# Tuning a nanobody against a plasmid stabilization protein

Let's begin with the surface our nanobody covers. The target is a plasmid stabilization protein from Flavobacterium, possibly just one domain of it, and the patch runs from an early helix, across neighboring strands, toward the end of the chain.

Here is the target: MGLKIYWTDSAKIEVKSIYVFFKRETSAVVAKKFIKEITDQVKLLIDQPYLGKVDQQLIGSSREFRHLIYGNYKIIYWLNIDNDQVEIWDVFDCRQEPLKIKRTK

And here is the starting nanobody: QVQLQESGGGLVQAGGSLRLSCKASGITFSSYRMTWYRQAPGKERELVALINRFGFTLTVDSVKGRFTISRDNVQNTVYLEMNNLKPEDTAVYYCNARNNLLDEDYWGQGTQVTVSS

Predicted complex (target, then binder):
Amino acid sequence: MGLKIYWTDSAKIEVKSIYVFFKRETSAVVAKKFIKEITDQVKLLIDQPYLGKVDQQLIGSSREFRHLIYGNYKIIYWLNIDNDQVEIWDVFDCRQEPLKIKRTK
Amino acid sequence: QVQLQESGGGLVQAGGSLRLSCKASGITFSSYRMTWYRQAPGKERELVALINRFGFTLTVDSVKGRFTISRDNVQNTVYLEMNNLKPEDTAVYYCNARNNLLDEDYWGQGTQVTVSS
Repeated sequence: MGLKIYWTDSAKIEVKSIYVFFKRETSAVVAKKFIKEITDQVKLLIDQPYLGKVDQQLIGSSREFRHLIYGNYKIIYWLNIDNDQVEIWDVFDCRQEPLKIKRTK
Repeated sequence: QVQLQESGGGLVQAGGSLRLSCKASGITFSSYRMTWYRQAPGKERELVALINRFGFTLTVDSVKGRFTISRDNVQNTVYLEMNNLKPEDTAVYYCNARNNLLDEDYWGQGTQVTVSS
């Protein structure tokens, strides 16, 4: 069953930031290839929504986040099954440590 | 306590410059996207510029080339350098910190910028 992909505004901003980084540090060709590859990985979730694993570092949030790993990048998503959506919440370089997320509550 | 404290607003003549600062405490500042918004009297609040965790910036077309956003993760401060100010830039300017995965969204109290002819 196909689902619809929904990108949060924040995830779009993060992908754009990586694109700009690659364009500056390597080339526009490499930056565009990155976008295509990330987009292609996300599209797999339409037919394979459980392909990613539950993200253990985000246990306790209001949403059961899952992730895909593609190269050095982690794609964080949530299955909004009630609305037939796969929601993309974050994309970042795995080597940039997310374990230090500090909650202020 | 999470606190965002804006400063640097004031009255300036058209063509002048101001530098806004927003100092954050109570958060791991480097993990937040920082955004400046503004709200003119009788208008909806609007985005002006943002800077993400990695230093990437976006600015709206109406201030592109005139306003520059930057951040200092050592001082936990985001800046808005405003040049060639126009009367239409008159507004209360708000600092915002967002962490999307934690669903955290914090706002400062705002600082008034008034640009006279």

Every structure and binding effect here is computed, with nothing measured. Numbering is sequential along each chain, without an antibody scheme. Mutations are always in the binder, and each trial is compared with the parent, the best design so far.

## Trial 1: R33P and N52D

In CDR1, R33 hydrogen-bonds to target S10 and rests against I13. In CDR2, N52 grazes target E14 and S17. Regarding the target, the variant is predicted to bind about as well as the parent, which we keep.

The proline has no steady contact, and the aspartate lies against the similarly charged target E14. But the pose shifts: binder N100 loses contacts, while F56, L101 and D103 gain them. Perhaps these changes cancel.

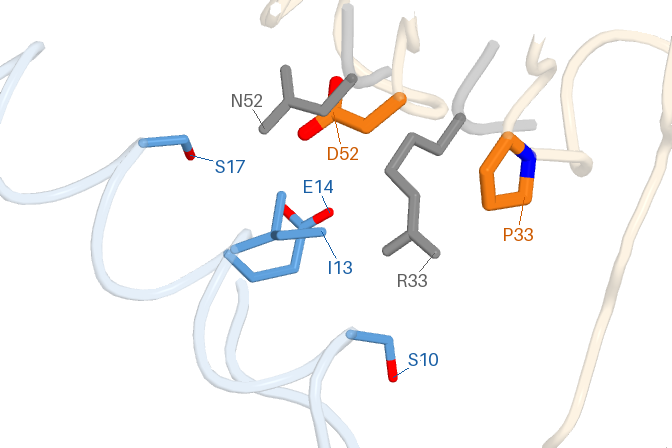
R33P and N52D near target S10, I13, E14 and S17, with old side chains gray, new ones orange and target residues blue. Dashes in these pictures mark polar contacts in a single prediction; a bond that most other predictions lack is treated as absent in the text.

## Trial 2: L50F

L50, in CDR2, sits against I13 on the target's helix. The predicted outcome of L50F is a less stable complex. No reliable pose emerges, so I can only suggest that the ring is too bulky for the space leucine fills.

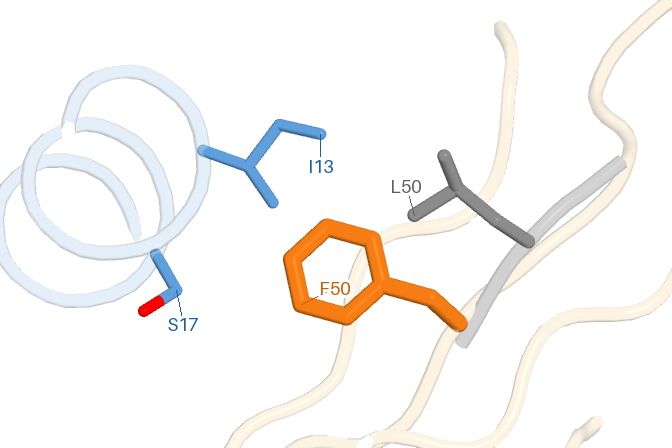
L50F beside target I13 and S17.

## Trial 3: R53N

R53, also in CDR2, forms salt bridges with target E14 and D90. By the model's reckoning, R53N is a weaker binder than the parent. Its placement is uncertain, but a short, neutral asparagine cannot make those salt bridges, which probably explains the loss.

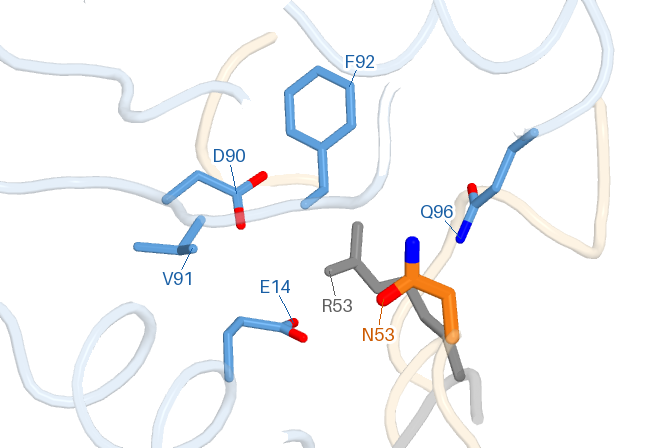
R53N with target E14, D90, F92 and Q96.

## Trial 4: N100T and L101H

Over in CDR3, N100 hydrogen-bonds to target T8 and the W89 backbone, and lies against S10 and W89. L101 nestles among target F65, I76, W89 and D90. This pair is a probable impairment, with no trustworthy pose. Threonine may miss the hydrogen bonds, or polar histidine may dislike that largely greasy patch; we cannot tell which.

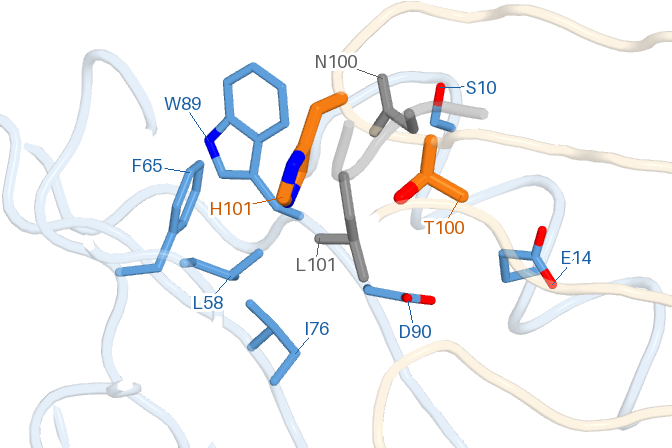
N100T and L101H amid target S10, F65, I76, W89 and D90.

## Trial 5: D103E

D103, in CDR3, has no lasting contact with the target. D103E is expected to improve binding greatly, and it becomes our parent.

The glutamate hydrogen-bonds to target S62, forms a salt bridge with R63 and leans on W89. The charge is unchanged, so in this pose the extra methylene probably supplies the reach. The new parent's contacts also differ somewhat elsewhere, as you'll notice.

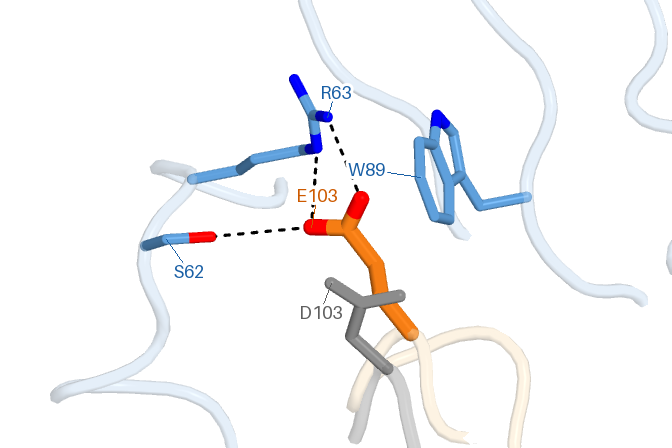
D103E with target S62, R63 and W89.

## Trial 6: S31H and F56A

S31, in CDR1, just brushes target L99, while F56, in CDR2, now covers target S17, I18 and F21. Honestly, in the prediction this mutant looks like a big step backward. It has no dependable pose. Alanine would leave that stretch of helix uncovered, though the histidine could share the blame.

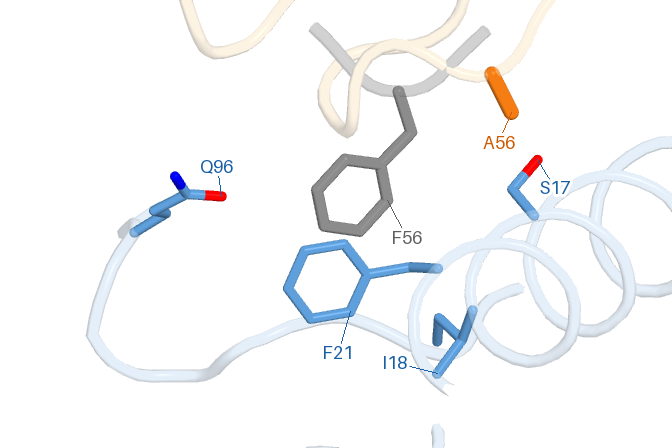
F56A with target S17, I18 and F21.

## Trial 7: S31D

Now we change only S31, with its light touch on target L99. The variant is predicted to be a far worse binder than the parent. The model cannot place it confidently, and losing so slight a contact hardly explains that. Perhaps, in this pose, a carboxylate finds no partner.

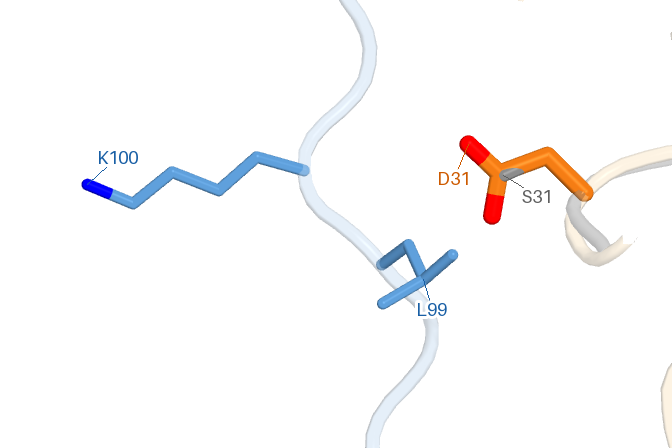
S31D overlaid on the parent's pose, near target L99 and K100.

## Trial 8: R98S and L102D

Both sit in CDR3: R98 hydrogen-bonds to target S10, and L102 skims target R103. The computed outcome is a strongly destabilized complex, without a settled pose. Serine may be too short for the hydrogen bond, or another acid may disturb the already acidic loop.

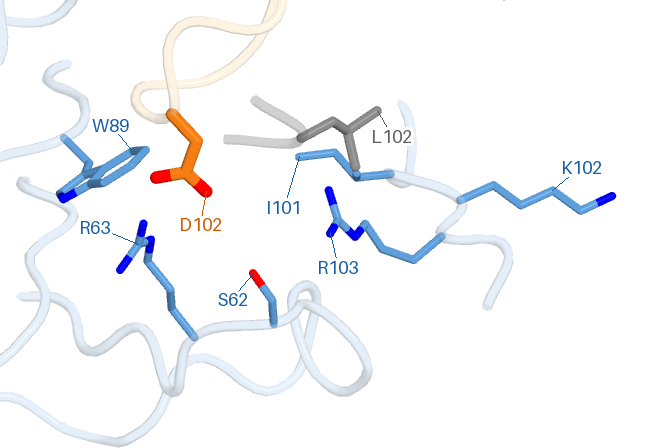
L102D overlaid on the parent's pose, near target I101, K102 and R103.

## Trial 9: L58Y

Binder L58, at the edge of CDR2, lies along target K16, S17 and V20. By the model's reckoning, L58Y is a much weaker binder. With no clear pose to inspect, my guess is that the long, rigid tyrosine crowds the helix.

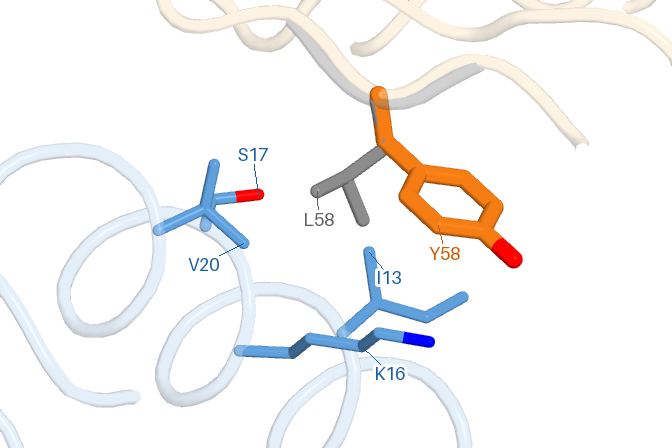
L58Y overlaid on the parent's pose, beside target K16, S17 and V20.

## Trial 10: F56I and N100Y

F56 covers target S17, I18 and F21. N100 hydrogen-bonds to target T8, S10 and the W89 backbone. Together, these mutations are a probable severe impairment, and the pose is unresolved. Isoleucine gives up a flat ring, and tyrosine puts bulk where a small amide fits. Either could be responsible.

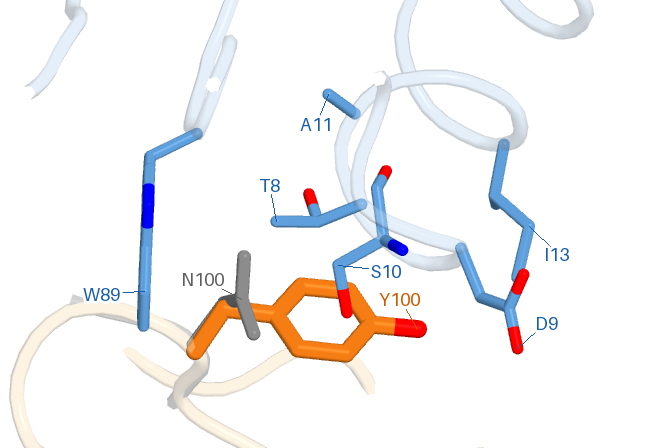
N100Y overlaid on the parent's pose, near target T8, S10 and W89.

## Trial 11: R33L and L58T

R33 now has a salt bridge with target E14, besides its contacts with S10 and I13. Binder L58 lies on target K16, S17 and V20. The pair is expected to weaken binding greatly, and yields no convincing pose. Both polar bonds and hydrophobic cover are at stake, but R33 was replaced without net cost in trial 1, so we shouldn't assume it is the cause.

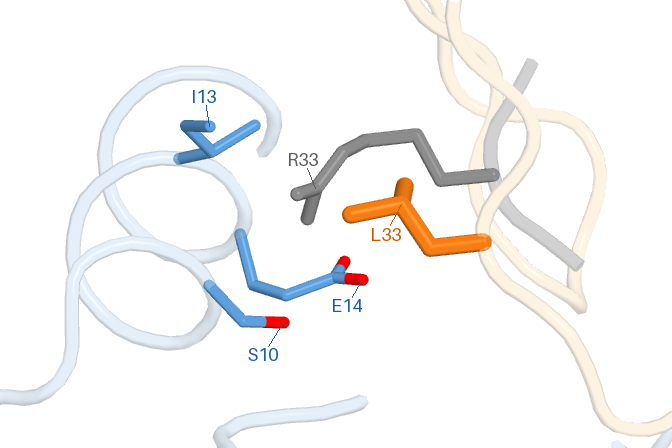
R33L with target S10, I13 and E14.

## Trial 12: N52L

In this parent, N52 sits against target E14 and hydrogen-bonds to it. Honestly, the modelled N52L mutant looks like a long step backward. We get no reliable pose, but leucine would put a nonpolar group beside a charge. This spot may need a polar side chain, which also fits aspartate being tolerated in trial 1.

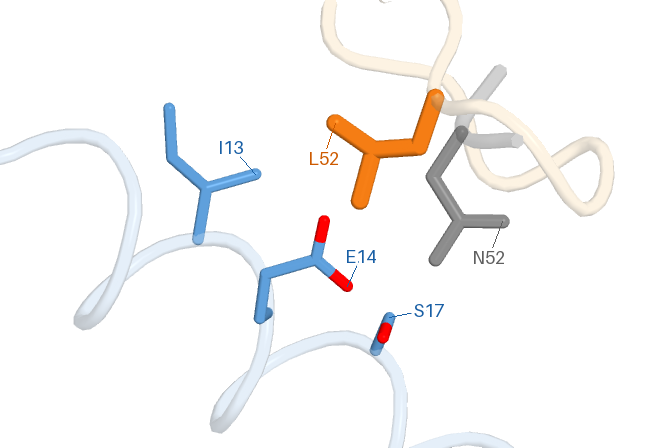
N52L with target I13, E14 and S17.

## Trial 13: T28D

T28, in CDR1, has only a glancing contact with target L99. Regarding the target, T28D is predicted to bind far worse than the parent. Its pose is uncertain, and the contacts don't explain a loss this large.

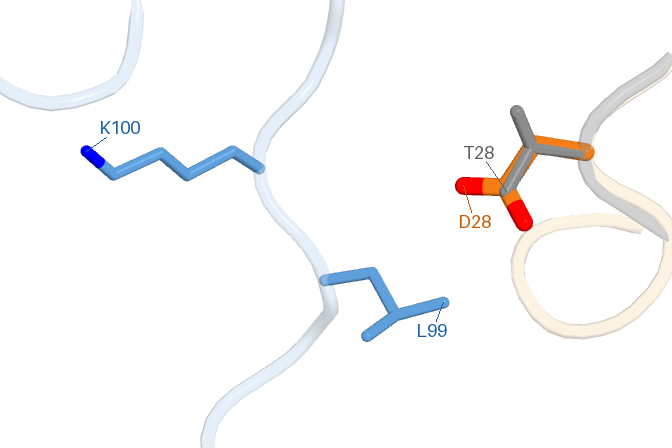
T28D overlaid on the parent's pose, near target L99 and K100.

## Trial 14: F54V and L102W

F54, in CDR2, rests on target F92 and Q96, while L102 skims target R103. The predicted outcome is a more stable complex, so both mutations go forward.

The valine only grazes target S17 and Q96. The tryptophan spreads over target L58, G60, S61, K102 and R103, and hydrogen-bonds to the I101 backbone. The pose shifts too: binder S31, N52 and R53 gain hydrogen bonds, while N100 loses some and E103 leaves target W89. The broad indole plausibly ties the target's loop to its tail, but we cannot separate its effect from the valine's.

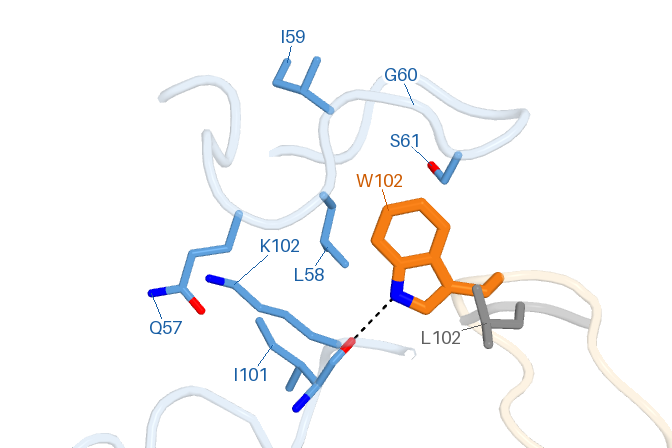
L102W with target L58, G60, S61, I101 and K102.

## Trial 15: S31D and E103D

S31 now hydrogen-bonds to the target's L99 backbone and touches K100. Binder E103 holds target S62 and R63. By the model's reckoning, this variant is a stronger binder, and it becomes the parent.

D31 stays against target K100 and gains a salt bridge with R103, despite the like charge of E97 nearby. Binder D103 keeps the glutamate's hydrogen bond and salt bridge, while R53 loses its hydrogen bonding to target K100.

Remember that S31D fared badly in trial 7, and that this aspartate at 103 made no steady contact at the start. The shifted pose probably brings partners within reach of both, though neither mutation is isolated here.

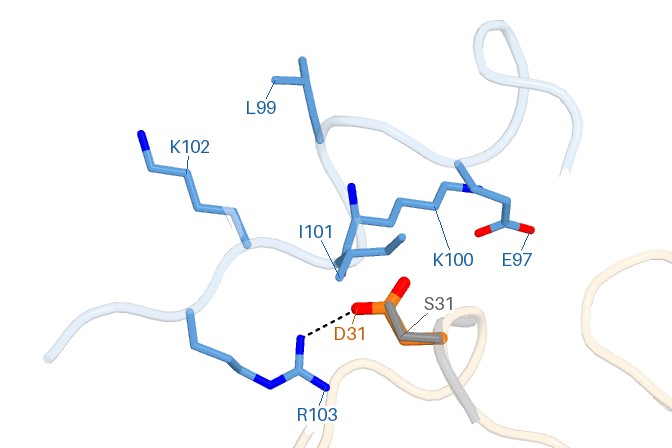
S31D with target E97, L99, K100 and R103.

## Trial 16: D103Y

Binder D103 hydrogen-bonds to target S62 and pairs with R63. D103Y is a probable major impairment, with no credible pose. Tyrosine adds bulk and removes the charge shared by aspartate and glutamate, which likely matters opposite an arginine.

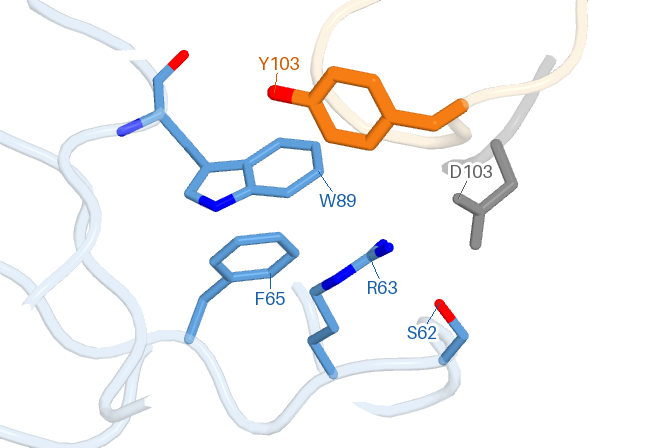
D103Y overlaid on the parent's pose, near target S62, R63 and W89.

## What this target wants

The best design comes from trial 15 and carries S31D, F54V and L102W, with position 103 back at aspartate. It is predicted to bind far better than the start, with a confidently modelled interface.

Here is its sequence: QVQLQESGGGLVQAGGSLRLSCKASGITFSDYRMTWYRQAPGKERELVALINRVGFTLTVDSVKGRFTISRDNVQNTVYLEMNNLKPEDTAVYYCNARNNLWDEDYWGQGTQVTVSS

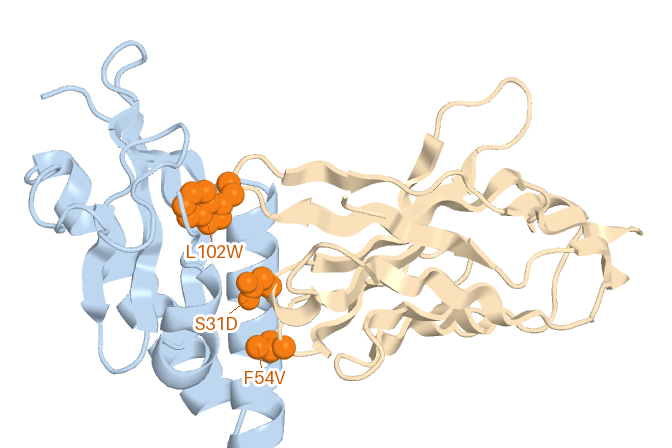
The final complex, with the target pale blue, the binder pale orange and side chains that differ from the start as orange spheres.

Along the target's helix, the predictions favor leucine at binder position 50 against I13, a polar residue at 52 near E14 and S17, and arginine at 53 bridging E14 and D90. Binder R33 and F56 also cover this helix, though neither is tested alone.

In CDR3, they favor keeping the small amide of N100 by target S10 and hydrophobic L101 against F65 and W89. Tryptophan at 102, paired with valine at 54, suits the target's loop around G60. Position 103 wants an acid for target S62 and R63, with the best length apparently depending on the pose. In the final pose, binder D31 and E104 both pair with target R103.

The predictions argue against aromatic rings at binder positions 50, 58 and 103, leucine at 52, and losing the charge at 53. They also discourage adding acids to CDR1, unless the pose offers a positive partner.